A nanobody approaching a helical surface where leucines and isoleucines lie among glutamates and glutamines has an awkward chemical problem: it must cover the greasy side chains without cutting their polar neighbours off from water or another partner. The surface in this case belonged to GMP synthase from Gammaproteobacteria, possibly a single domain of the enzyme. Binding was never measured, and every structure and outcome below came from a structure prediction model.

Target sequence: MRVGILQADSVLPQFQKEHGDYPDMFCRILGDAGLGIEFETYAVVNGEYPINPDACDGYVITGSKKSVYDDEPWIKDLSDYIRQLHGRRKKMVGICFGHQLVAHLLGGKTEAASQGWGVGIHQSRIVQKKDFMDPAVEDFGLIVSHRDQVTELPVGAQLLAASEFCPNAMFVIDDHILALQGHPEFTREYALELMQMRAELLGVNILHAGIESLQHELHSDMVSNWIVRFIAGDPA

Starting nanobody: EVQLVESGGGLVQAGGSLRLSCVASGILTNVNVMAWYRQPPGNERDWVATIYKGSTIYADSVKGRFTVSRDNAKNTLYLQMNSLEPEDTATYYCWDVLKNIWGQGTLVTVSS

Here is the predicted structure of the unmutated complex.
């Protein structure tokens, strides 16, 4: 199985030595989840795209510091490419920015959250189960790091998981689009770096709550298995 | 296995100062996220301060009066408490956040 990573941003240089770049993080967490997964990175933020969309079995759209509604040529180009993948019914998994972009493009809405920044480990309740979500669980914890969130799902989207902070935490569209706000690719240590870097923007209360939440259970491996099963497209 | 032991608590007059220590039995480095919490009598634990690498953050109630520092060579976290008030009376705990390891606590009593 070949997974294309549509890289929409990079880890800041001062953090890359210890944590790697976003493609490295996805290769690690998804590579542990499945046998013989091959990865190909396309820096869409720099205008790099697959020559042939069928070269990969599915695509993962990474997070970004940019907002989906920012006036950036690369976001417009990525938006056009996502519409092309959607029309071809190619498997796509949107993470954070990718979650927000998929919703925004396909008839939903992404905007700055009235709740403010979401940071640390957040628990989400599963509200609808799909075959790729094995084992069956009632909830899960993922690291979050976002100021924007999906406020309206696209028509036809099916909500899979929600929290009070992020009501549209995970959804699918048809059988080929999966999107989640949380970051299965983040470690607690990387999340802490981001929170500390943004300390003034977050403010003391959000920062403290986010740091304290890092003691909570993290289900990144389980969610990564779900992503791999979803891309493989063989629920039974 | 890391253990944390607090010391330096005691009775102090309002306006006074105390320095608390938290000694780890294992190696502390800058990547350890360390925090101070306090539990006033009959109340829940309240956050006091957190330190990670060179960054510190403080609860509003102690900002400007309390200072967190660490000495990695001694595996020790410090809490310097100045201008103490009766409301600062509590058992003070240090916490390794990511390892979820708490110390046993040291009692600070501030008399009016």
């Amino acid at each position: 199985m070949r997974v294309g990573i549509l890289q929409a941003d990079s880890v800041l240089p001062q953090f890359q030595k210890e944590h790697g770049d976003y493609p490295d993080m996805f290769c690690r967490i998804l590579g542990d989840a499945g046998l013989g997964i091959e990865f190909e990175t396309y820096a869409v933020v720099n205008g790099e795209y697959p020559i042939n969309p069928d070269a990969c079995d599915g695509y993962v759209i990474t997070g970004s510091k940019k907002s989906v509604y920012d006036d950036e040529p690369w976001i417009k180009d990525l938006s056009d490419y996502i519409r092309q993948l959607h029309g071809r019914r190619k498997k796509m998994v949107g993470i954070c920015f990718g979650h927000q972009l998929v919703a925004h493009l396909l008839g939903g809405k992404t905007e700055a959250a009235s709740q403010g920044w979401g940071v640390g480990i957040h628990q989400s309740r599963i509200v609808q189960k799909k075959d790729f979500m094995d084992p069956a669980v009632e909830d899960f914890g993922l690291i979050v790091s976002h100021r924007d969130q999906v406020t309206e799902l696209p028509v036809g989207a099916q909500l899979l998981a929600a929290s009070e902070f992020c009501p549209n935490a995970m959804f699918v569209i048809d059988d080929h689009i999966l999107a989640l706000q949380g970051h299965p690719e983040f470690t607690r240590e990387y999340a802490l770096e981001l929170m500390q870097m943004r300390a003034e923007l977050l403010g003391v209360n959000i920062l403290h709550a986010g740091i304290e939440s890092l003691q909570h259970e993290l289900h990144s491996d389980m969610v990564s298995n779900w992503i791999v099963r979803f891309i493989a497209g063989d629920p039974a | 296995e890391v253990q944390l032991v607090e010391s330096g608590g005691g009775l102090v007059q309002a306006g006074g100062s105390l320095r608390l220590s938290c000694v780890a039995s294992g190696i502390l480095t800058n990547v350890n996220v360390m925090a101070w919490y306090r539990q006033p009598p009959g109340n829940e634990r309240d956050w006091v301060a957190t330190i990670y690498k060179g960054s510190t953050i403080y609860a509003d109630s102690v900002k400007g009066r309390f200072t967190v520092s660490r000495d990695n060579a001694k595996n020790t976290l410090y809490l310097q408490m100045n201008s103490l008030e009766p409301e600062d009376t509590a058992t003070y705990y240090c916490w390794d956040v990511l390892k979820n390891i708490w110390g046993q606590g040291t009692l600070v009593t501030v008399s009016s």

Residues are numbered sequentially along each chain, with no antibody numbering scheme. Each design was compared with its parent, the best sequence up to that point.

The first design carried Y52W in CDR2. The binder's Y52 had rested against the target's L192, E193 and Q196 and made a hydrogen bond to E193. Predicted affinity increased, and this became the parent. W52 met the same residues without that hydrogen bond, while the binder's L98 lost contact with the target's E189. The broader indole ring probably covered the helix well enough to outweigh those losses.

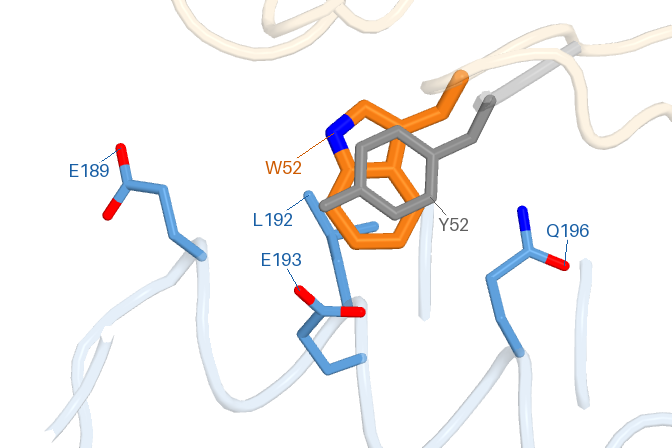
Y52W beside target E189, L192, E193 and Q196, with the old side chain in gray, the new one in orange and the target's residues in blue. Throughout, dashed lines are the polar contacts of just the one model drawn; the discussion ignores those that don't recur across predictions.

Next came L98E in CDR3, where the leucine had been lying against the target's R188, L192 and L214. The predicted effect was strongly negative. The model could no longer place the binder with confidence, so there were no reliable new contacts to read. A glutamate might have paired with R188, but it probably suffered from being next to two leucines and the acidic E189.

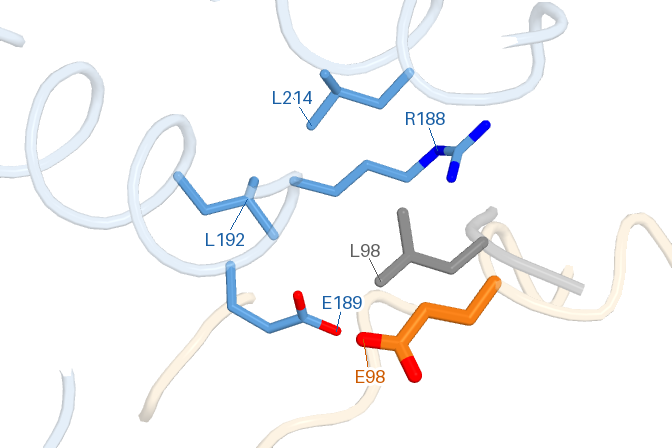
L98E laid onto the parent's pose, with target R188, E189, L192 and L214.

V33M, in CDR1, replaced a valine that touched the target's L192. This design ranked far lower, and its docking was uncertain. Methionine is also nonpolar, so shape was the likelier problem: a long, flexible chain may not have fitted where a compact, branched one had.

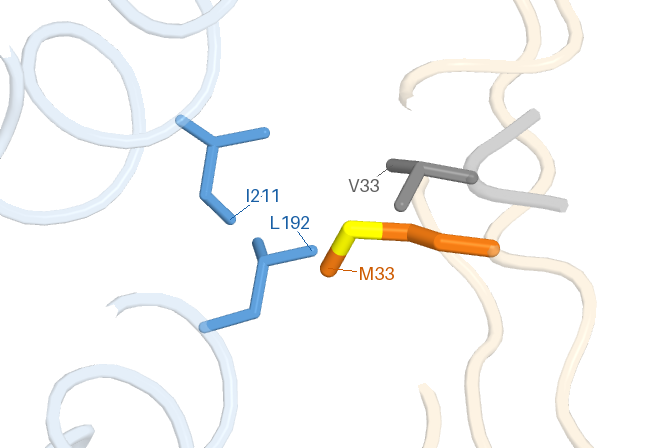
V33M with target L192 and I211.

In CDR3, V97N changed a residue that sat against the target's I211. Predicted affinity fell sharply, and no dependable binding mode emerged. Asparagine is close to valine in size, but its amide needs hydrogen-bond partners, which an isoleucine side chain could not have supplied.

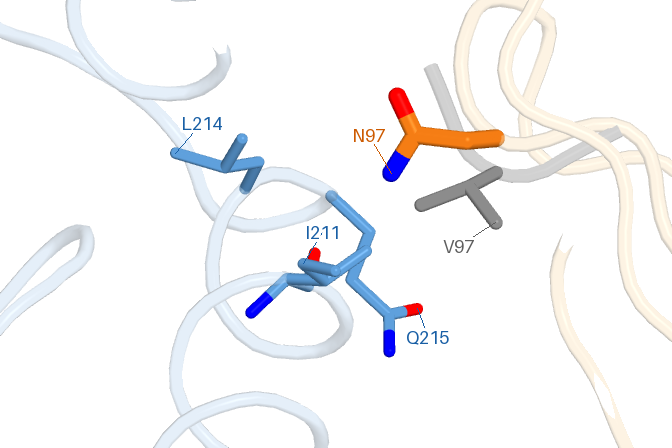
V97N superimposed on the parent's pose, near target I211, L214 and Q215.

I57R put an arginine in CDR2 where isoleucine had contacted the target's L207. It was far inferior by the score, with no trustworthy arrangement of the two proteins. A long, charged side chain presumably made a poor replacement for a branched hydrocarbon fitted against a leucine.

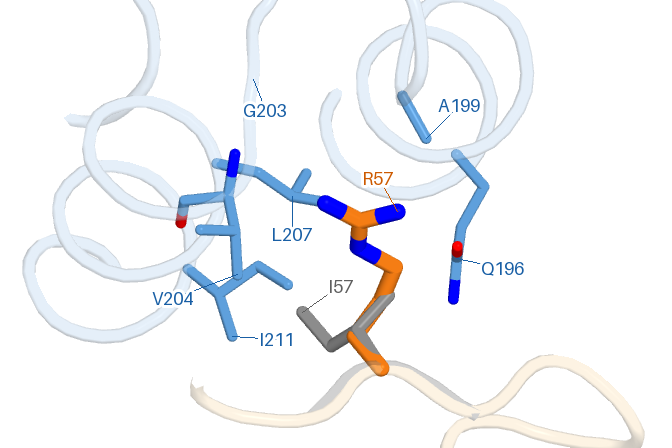
I57R placed on the parent's pose, with target Q196, A199, G203, V204, L207 and I211.

W52H returned to the tryptophan covering the target's L192, E193 and Q196. The predicted effect was large and negative, and the model did not settle on a complex. Histidine is smaller and more polar than either tyrosine or tryptophan, which suggested that this position depended on the area of its ring.

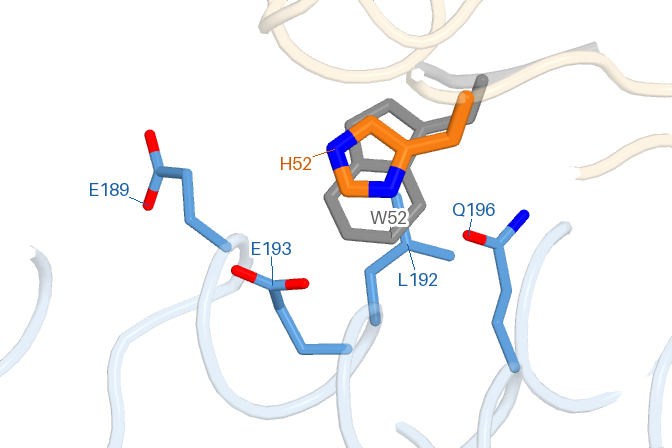
W52H alongside target E189, L192, E193 and Q196.

I57F exchanged the isoleucine next to the target's L207 for an aromatic residue. The design ranked lower. F57 kept L207 and also reached A199, but the binder's framework residue Y37 lost a hydrogen bond that it had made to the target's E212 in the parent. The bulkier ring may have nudged the binder out of position, so that extra contact in one place cost an interaction in another.

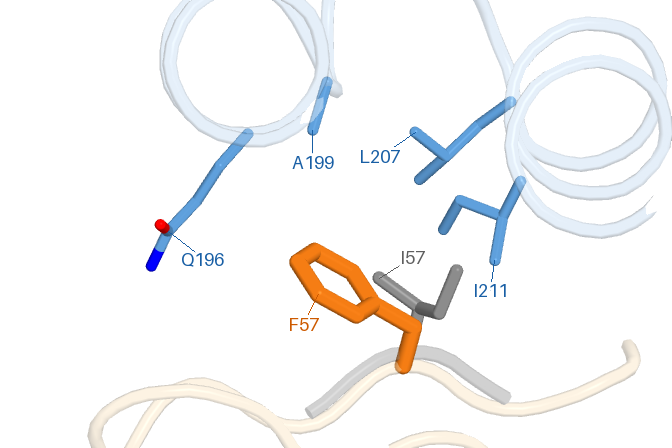
I57F with target Q196, A199, L207 and I211.

With I57P, the same contact to L207 was handed to a proline. Predicted affinity decreased steeply, leaving the binder's position unresolved. Proline reaches less far than isoleucine and restricts the backbone, and either could have disturbed the fit.

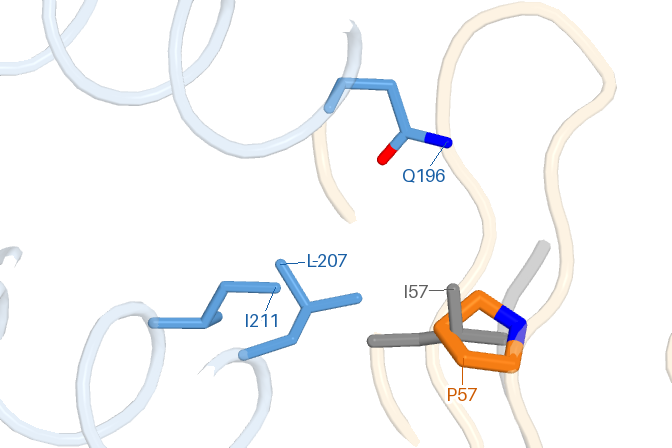
I57P near target Q196, L207 and I211.

L98F altered the leucine that touched the target's R188, L192 and L214. The ranking was essentially unchanged, and the parent was retained. F98 lay against R188, E189 and L214, trading L192 for E189, while the binder's V97 came away from I211. The site apparently had room for a larger hydrophobic group but offered no net reward for it.

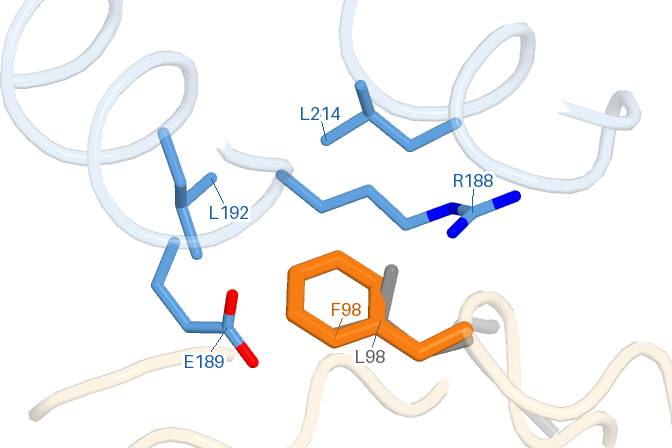
L98F among target R188, E189, L192 and L214.

I57V removed a single carbon from the side chain touching the target's L207. By the score this design was much inferior, and its placement was unreliable. Valine keeps both the branching and the nonpolar character, so reach probably mattered. Together with arginine, phenylalanine and proline, it pointed to a site sensitive to isoleucine's particular length and shape.

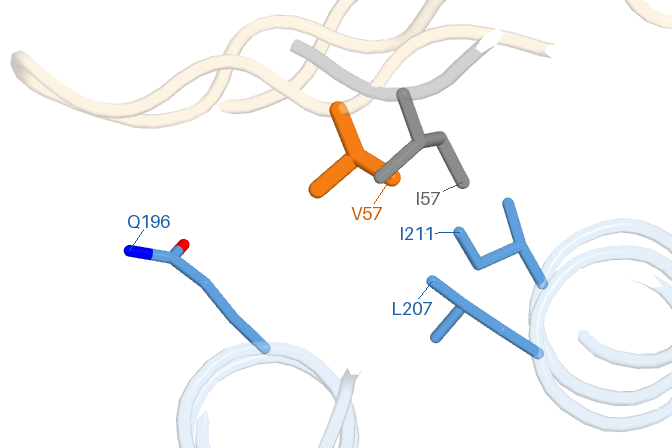
I57V with target Q196, L207 and I211.

L98N put a neutral amide in place of the leucine contacting the target's R188, L192 and L214. The predicted effect was negative. N98 only grazed E189 and L192. Elsewhere, the binder's W95 gained contact with I211, but Y37 lost its hydrogen bond to E212 and W47 separated from V204. Position 98 seemed to need nonpolar bulk: leucine and phenylalanine served about equally, asparagine less well and glutamate far less well.

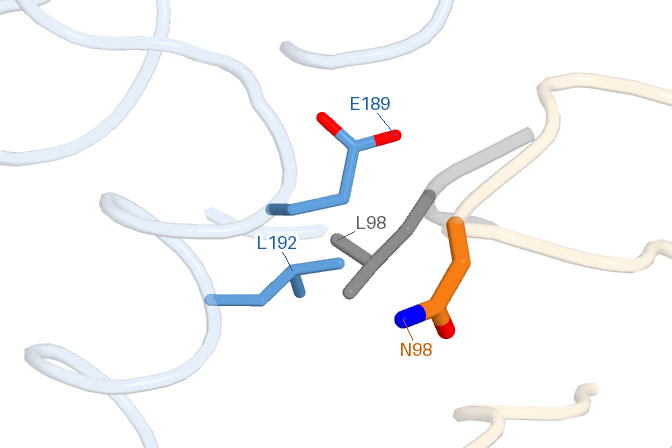
L98N with target E189 and L192, the parent laid onto the new pose.

V31R, in CDR1, changed a valine that had no consistent contact with the target. This design ranked higher and became the parent, now carrying Y52W and V31R. R31 formed a salt bridge with the target's E18, although the binder's V97 loosened from I211 and L98 from R188. Arginine's length and positive charge probably let it reach an unused acidic partner without giving up any packing at its own position.

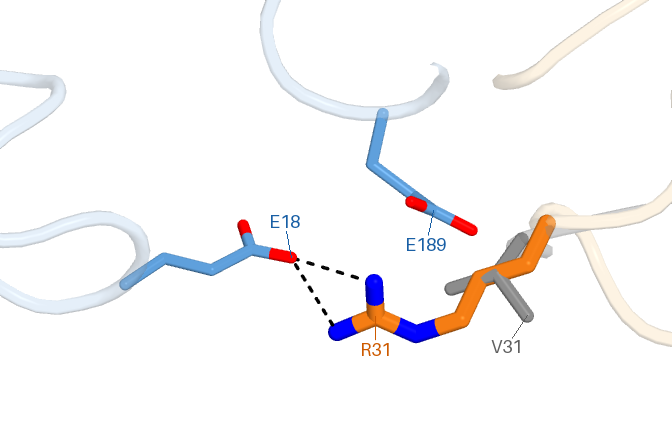
V31R with target E18 and E189.

V97H was made on this new parent, in which V97 only brushed the target's I211, E212 and Q215. Predicted affinity dropped a long way, and the model gave no convincing complex. Such light contacts did not explain so large a loss. Since asparagine had done similar damage, the position may have been too enclosed for a polar group, or valine may have helped shape CDR3.

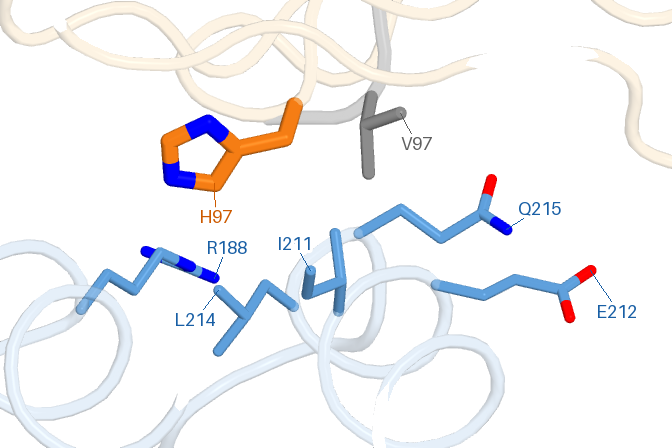
V97H surrounded by target R188, I211, E212, L214 and Q215.

T50I, in CDR2, replaced a threonine that by then made only slight contact with the target's I211. The result was superior by the score, and the substitution was carried forward. I50 packed against I211, the binder's Y37 gained a hydrogen bond to H208, and L98 regained R188 and L192. Isoleucine keeps threonine's branching while exchanging the hydroxyl for a longer hydrocarbon arm, which likely filled the gap and seated the binder more closely.

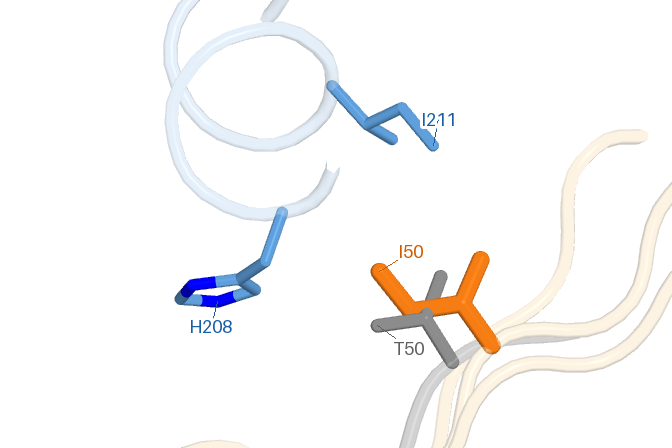
T50I next to target H208 and I211.

S55G removed the side chain of a CDR2 serine that was hydrogen-bonded to the target's Q196. Predicted affinity increased, and the substitution was kept. G55 had no lasting target contact of its own, but the interface rearranged. The binder's R31 gained a salt bridge with E193, I50 reached H208, and W47 took over from Y37 in hydrogen-bonding to H208. W52 gave up a hydrogen bond to Q196 and a contact with I211. Glycine may have allowed a more comfortable turn in CDR2, although the contacts alone did not establish the cause.

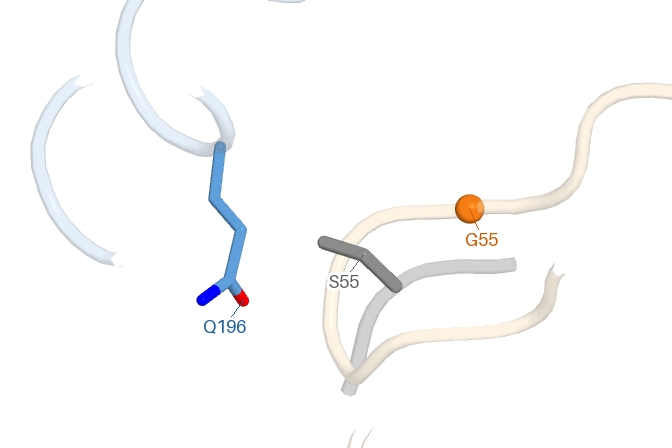
S55G beside target Q196.

That design was the best overall. It combined Y52W, V31R, T50I and S55G, ranked far higher than the starting nanobody, and had a confidently predicted interface.

Final nanobody: EVQLVESGGGLVQAGGSLRLSCVASGILTNRNVMAWYRQPPGNERDWVAIIWKGGTIYADSVKGRFTVSRDNAKNTLYLQMNSLEPEDTATYYCWDVLKNIWGQGTLVTVSS

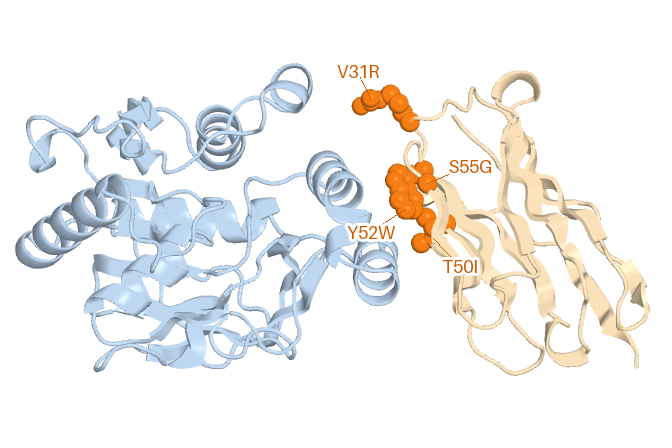
The whole final complex, with the target in pale blue, the binder in pale orange and the side chains that differ from the start as orange spheres.

What the predictions favored on this target was close nonpolar packing along its helices. In the final model, the binder's V33 and L98 covered the target's L192, with L98 also against R188 and E189. I50 and V97 met I211, I57 lay on V204, L207 and H208, and W52 spanned Q196, A199 and L207. The preferred side chains were valine at 33 and 97, isoleucine at 50 and 57, a large aromatic ring at 52, and leucine or phenylalanine at 98. The binder's Y37, W47, W95 and N100 completed the interface along the target's helix from V204 to Q215, but they were never varied, so their preferences remained unknown.

Added charge was favored at binder position 31, where arginine could reach the target's E18 and E193, and glycine was preferred to serine at 55 even at the cost of a hydrogen bond. The predictions argued against polar or charged residues at 57, 97 and 98, and against a small ring at 52. They also argued against treating hydrophobic residues as interchangeable, since methionine at 33 and phenylalanine, proline or valine at 57 all lowered predicted affinity.